The starting design is a 124-residue nanobody modelled against PncC, a bacterial nicotinamide-nucleotide amidohydrolase. Nothing here is measured in a laboratory: both the structures and the effect of each change are computed. Residues are numbered sequentially along each chain, without an antibody numbering scheme.

Target sequence: MWKNIYTLSVAESCTGGLVQKLITDIPGSSNSFLGGVIAYSNALKKNLLNVSDTVLETEGAVSETCALQMAEGIKSLTKSTCSISITGIAGPDGGTAEKPVGTVCFGFIAAEKYWSKKQFFTGDREIIRIKAADFAILSLIQHLQGRNDN

Starting nanobody: QVQLVESGGSLVQPGGSLRLSCAASGRTDSLKNMGWFRQAPGKEREFVAAIILVIDKTNYADSAKGRFTLSRDNTKNTVYLQMNSLKPDDTAVYYCAASDNLRGVTGAEDYQYWGQGTQVTVSS

The two are predicted to dock like this:
């Protein structure tokens, strides 16, 4: 009998549902994947995921802080043990000097572990979204495998 | 830079209570996590408790759950560790730690700023 079976929820923005699609492509994913949201607007980040006005006004929606708040928000909403969040600038517009097109931030929660990452991906809109989705899933898998082997 | 100043460590009898304080000064608006580690003689520094400031989430080591409470005063950039039901095994130097990133919470390597430590001794 396995104890501490992990469940997963996902909050997406720039990836538009691609992370959740890739997860559900795996046969048997319903045993662990609870679902998620696409919080494409700041209003939905606030209203569904409890992202703070202060973070949106200071660090912005594309920030590690916003990503971690999104991950906590979806975990709380779904009561999962793990969560992934993704917020970024897939382009072709929306970039700035400080946050160019391809900037993507990730929030991760695995049981009691909390962390975030910021990545820069090259490519057009579709390529950036695919790279971000793959990175999100691979990062959680590597964390779970690495922590368990240690 | 950020400076952390601990206070409140002392000698206390088993079963007693003690409150530790850590005041942060300097560039504190960038802080993401604050917490406490401890190091007993002959042992490695171990995680006690931390708060993830941006989501207001508190993590406790198993040894602290139910006995220790981490709280903060946002207006003073101060965190407090209330320690109740103290045991001789809680004897250690307690270090305040702070981080300006969100890469992790429970590892000492996750923290960039450290206080000088404050001694807690639980003995009859």

The nanobody lies across a target helix carrying E64, T65, L68, Q69 and E72, and a target strand running from K113 to S116. In CDR2, V54 rests on the helix, I52 and K57 lie against target Y114, and I55 spans both. In CDR3, L102 contacts the helix while its backbone hydrogen-bonds to that of target S116. Around the edge, binder K32 forms a salt bridge with target E59, and binder N59 and K65 engage target E112. Each candidate is built from, and compared with, the best design so far, called the reference.

The first candidate carries L102->G and T106->S, and its predicted affinity is much lower. In the reference, L102 covers target E64, T65 and L68, whereas T106 only grazes target K113. The model cannot place the candidate reliably, so its contacts are unknown. Glycine removes the side chain and loosens the backbone, making it the likelier cause.

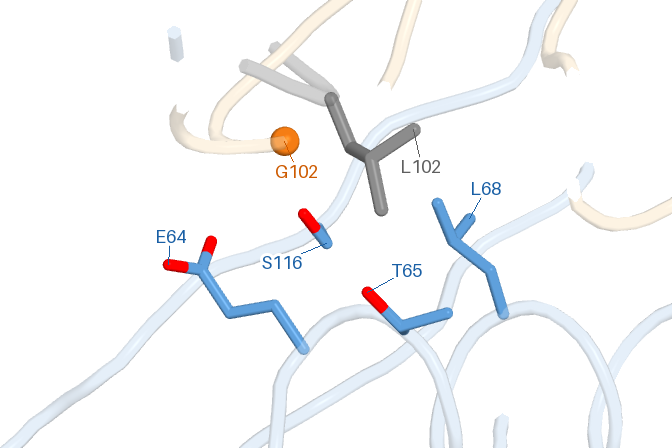
L102->G beside target E64, T65, L68 and S116, with the old side chain in gray, the new in orange and target residues in blue. In every panel, a dashed line is a polar contact in that particular model; the text counts only contacts that most of the models share.

With L102->F and V105->K, the nanobody is a far poorer predicted binder. No dependable pose emerges. A rigid aromatic ring may fit badly where leucine meets the helix, and lysine adds a positive charge where valine brushes target Y114. Either could be responsible.

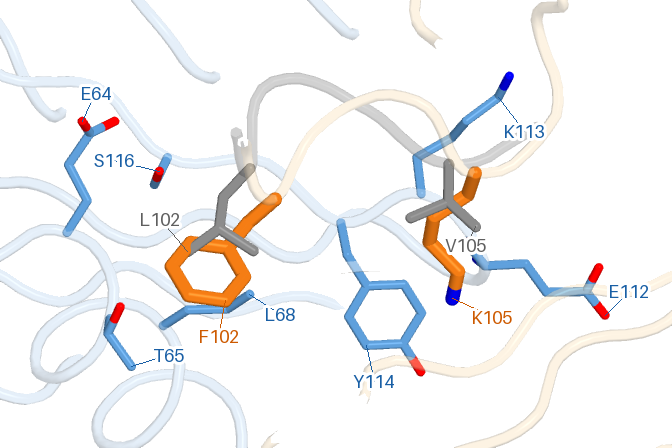
L102->F and V105->K, overlaid on the reference pose, with target E64, T65, L68 and E112 to Y114.

Combining R103->H with G104->R greatly reduces predicted binding. Both original residues lightly touch target Y114 and W115, and R103 also reaches S116. The new arrangement is uncertain, although an arginine at 104 would bring bulk and charge close to a strand that already carries K113.

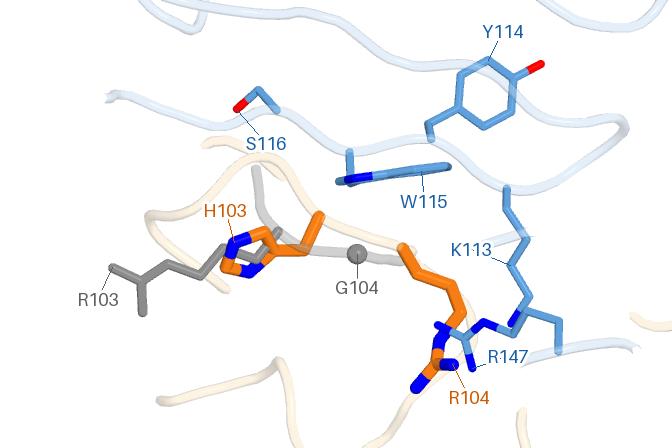
R103->H and G104->R, superimposed on the reference pose, with target K113 to S116 and R147.

The pair I52->T and L102->W leaves the nanobody much less likely to bind, by the model. Threonine offers target Y114 less nonpolar surface than isoleucine does, and tryptophan may be too large for leucine's place on the helix. Without a trustworthy pose, both explanations remain conjecture.

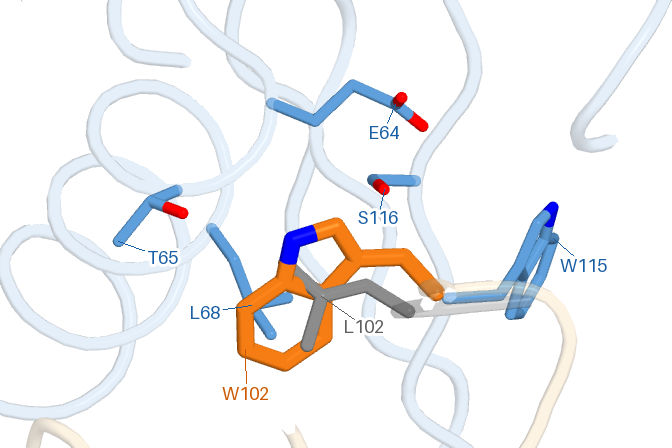
L102->W, laid onto the reference pose, among target E64, T65, L68, W115 and S116.

For L102->M with R103->L, predicted affinity decreases sharply, and the model settles on no clear placement. Methionine is hydrophobic and close to leucine in size, but it is unbranched and more flexible. Shape may therefore matter against target L68, or the fault may lie with the leucine introduced beside target W115.

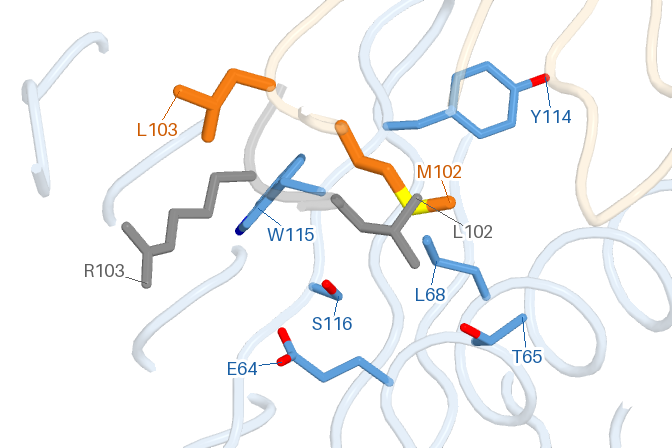
L102->M and R103->L near target E64, T65, L68 and Y114 to S116.

Predicted binding is also strongly reduced by I55->T together with R103->D. In the reference, I55 lies between target L68, Q69, E72 and Y114, joining helix to strand. A smaller, polar threonine would plausibly fill that space less well, while aspartate reverses the charge at 103 on a face bearing acidic residues. The candidate's own contacts cannot be established.

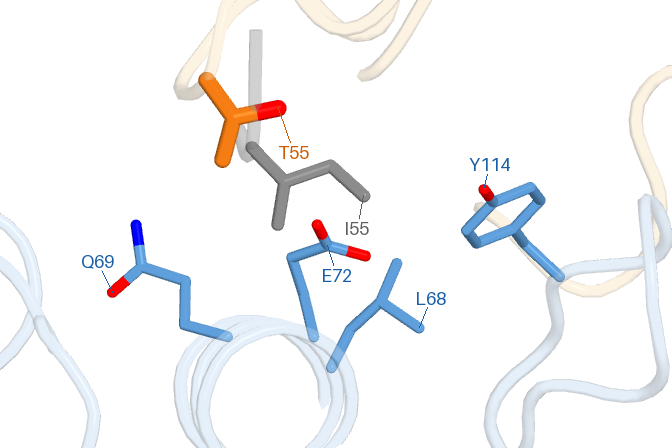
I55->T, overlaid on the reference pose, with target L68, Q69, E72 and Y114.

A candidate with L102->I and T106->Q leaves predicted binding essentially unchanged. Isoleucine keeps the contacts with target E64 and L68 and the backbone pairing with S116, but its side chain now lies against S116 instead of T65. Q106 meets target K113 more fully, and binder R103 gains a salt bridge with target E64. Meanwhile binder K32 loses its hydrogen bond to target T65, and K57 moves from target Y114 to E72. Gains and losses appear to balance, suggesting that 102 accepts another branched aliphatic residue. Neither mutation is carried forward.

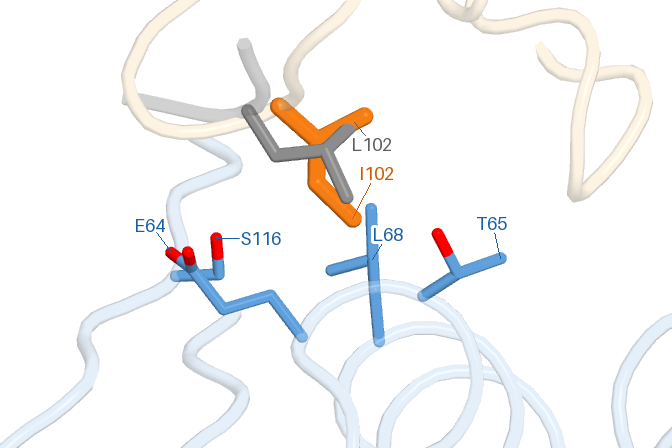
L102->I beside target E64, T65, L68 and S116.

When V54->Y accompanies R103->Y, predicted affinity is far lower. The compact V54 sits on target T65, with a backbone hydrogen bond to target Q69. Tyrosine could push this part of CDR2 off the helix, and the ring at 103 could crowd the strand, but the pose is too uncertain to check either idea.

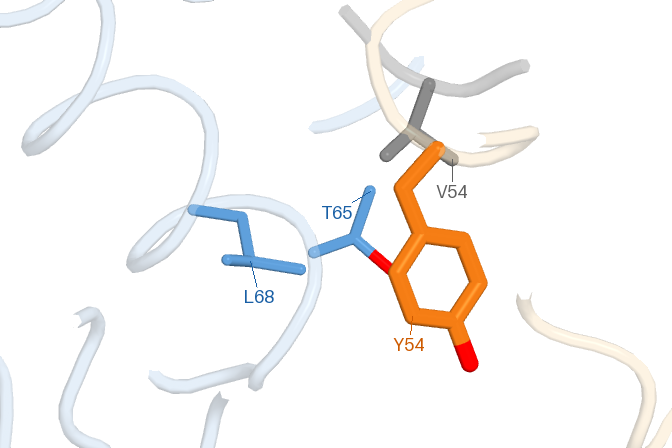
V54->Y next to target T65 and L68.

The combination of V54->A and L102->G gives a much poorer predicted binder, again without a reliable placement. Both original side chains rest on target T65, so shortening them together probably strips away much of the nonpolar contact with the helix.

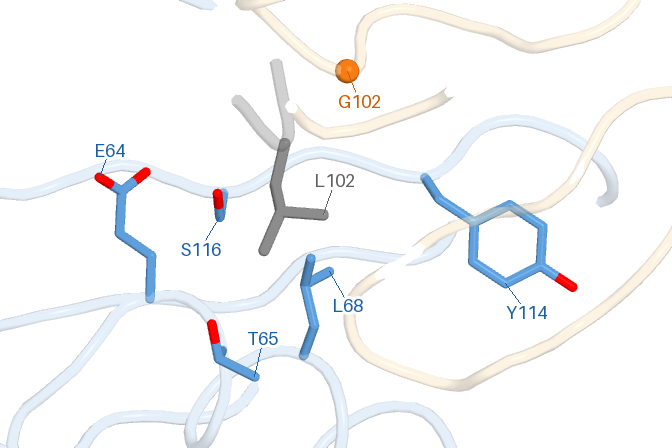
L102->G with target E64, T65, L68, Y114 and S116.

After K32->F and L102->N, the model considers binding far less likely. Phenylalanine can supply neither the lysine's salt bridge to target E59 nor its side-chain hydrogen bond to T65. Asparagine resembles leucine in outline but would put a polar amide against target L68. The structure is too doubtful to tell these costs apart.

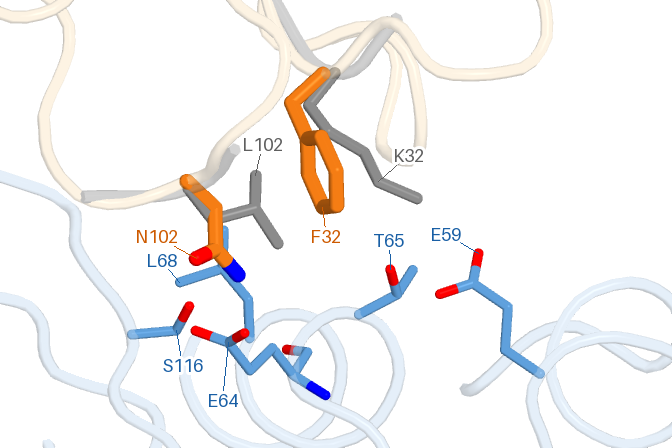
L102->N and K32->F, placed on the reference pose, with target E59, E64, T65, L68 and S116.

Introducing I55->G and G104->E causes a large decrease in predicted affinity. Glycine removes the side chain that spans target L68 and Y114, and glutamate brings a charge beside the aromatic Y114 and W115. No convincing pose results, though the outcome is consistent with a need for hydrophobic bulk at 55.

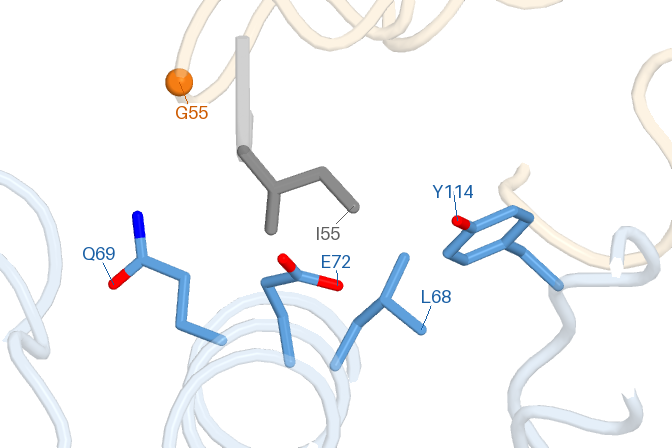
I55->G, superimposed on the reference pose, among target L68, Q69, E72 and Y114.

With G104->Y and T106->Q, predicted binding is plainly reduced. The new contacts are unresolved. Because Q106 was tolerated alongside I102, suspicion falls on the tyrosine, whose ring may be hard to accommodate where glycine skims target Y114 and W115.

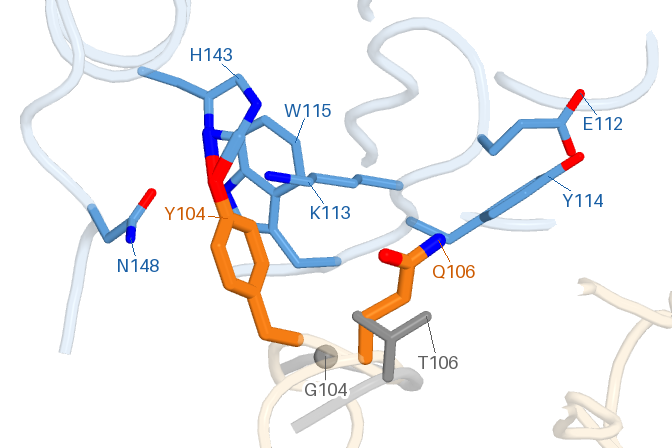
G104->Y and T106->Q near target E112 to W115, H143 and N148.

Pairing G104->Y with R103->Q makes a far poorer predicted binder. This candidate also lacks a credible pose against the strand. The result adds to the doubt about tyrosine at 104, although exchanging the neighbouring arginine for glutamine may contribute.

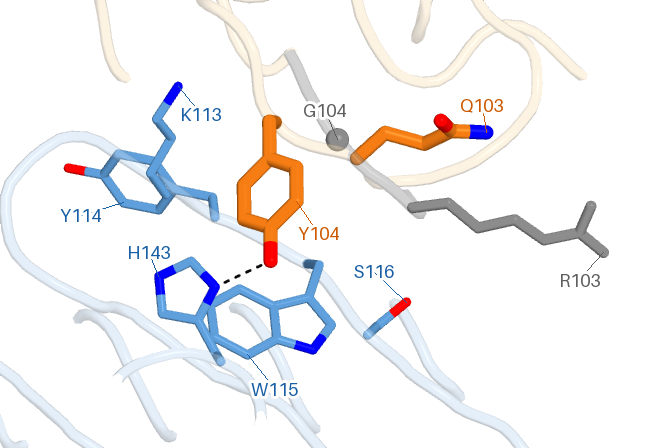
G104->Y and R103->Q beside target K113 to S116 and H143.

For I52->S combined with G104->I, predicted affinity is higher. I104 forms a backbone hydrogen bond to target Y114, which glycine only brushed, while the smaller S52 retains just a light contact with that tyrosine. Binder V54 now rests on target Q69 as well, and R103 lies against target W115. Hydrogen bonds are lost from binder K32 to target T65, from N59 to E112 and from L102 to S116. Isoleucine may steady CDR3 against the strand while serine makes room, but the contacts explain the gain only partly and neither mutation is tested alone. Both are kept, and this candidate becomes the reference.

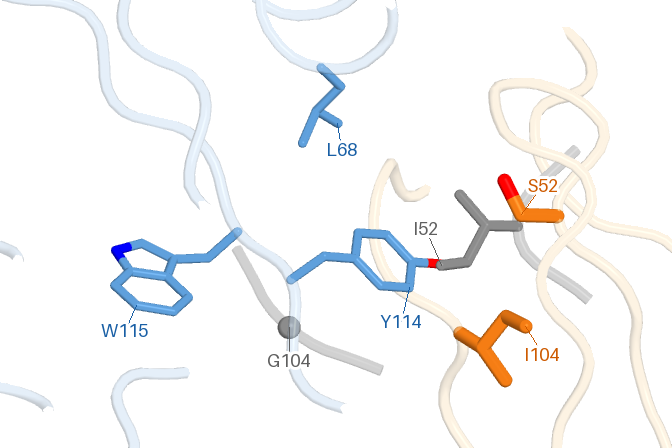
I52->S and G104->I with target L68, Y114 and W115.

Adding R103->A and I104->M to that reference increases predicted affinity further. Alanine still lies against target W115, so the long, charged arginine is unnecessary for that contact. M104 extends along target K113 and Y114 and pairs backbone to backbone with Y114. Elsewhere, binder N33 gains a hydrogen bond to Y114, S52 settles more closely against it, and K57 hydrogen-bonds to the backbone of target A111. A small residue followed by a flexible hydrophobic one may let the loop follow the strand more closely, though the credit cannot be divided. Both mutations are retained.

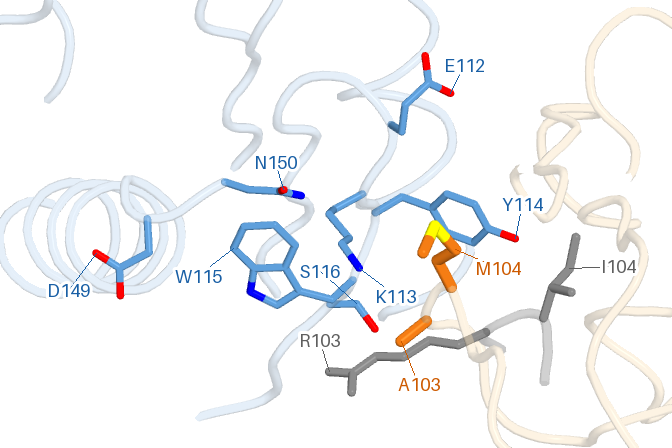
R103->A and I104->M beside target E112 to S116, D149 and N150.

This candidate is the best overall, differing from the start by I52->S, R103->A and G104->M. Its predicted affinity is much higher than the starting design's, although the modelled interface is only moderately confident and leaves binder K57 near the like-charged target K75.

Final nanobody: QVQLVESGGSLVQPGGSLRLSCAASGRTDSLKNMGWFRQAPGKEREFVAAISLVIDKTNYADSAKGRFTLSRDNTKNTVYLQMNSLKPDDTAVYYCAASDNLAMVTGAEDYQYWGQGTQVTVSS

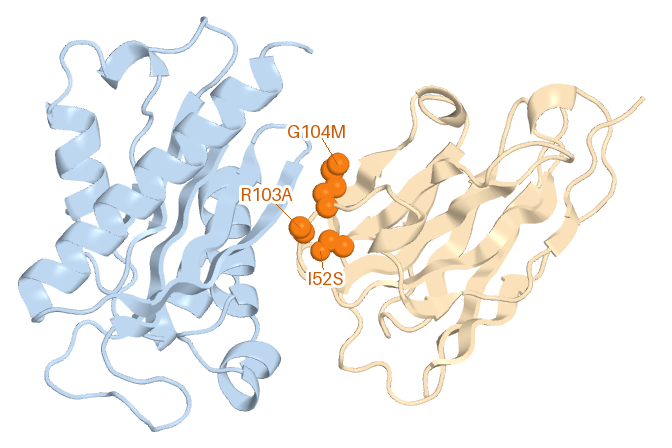
The final complex, with the target in pale blue, the nanobody in pale orange and side chains that differ from the start as orange spheres.

The predictions favor a binder that covers the target helix around T65 and L68 with aliphatic side chains while following the strand around Y114. On the helix, that means a compact valine at binder position 54, isoleucine at 55, and leucine or isoleucine at 102, with K32 available to pair with target E59. On the strand, they favor alanine at 103 against target W115, together with methionine at 104, whose backbone pairs with Y114. Binder N33, a small serine at 52 and K57 complete the surroundings of that tyrosine. The changes to avoid, by the model, are glycine or polar residues at 55 and 102, aromatic rings at 54, 102 and 103, and tyrosine or a charged residue at 104; even methionine at 102 is suspect. Because every mutation is tested with a partner, these preferences are inferences from combinations.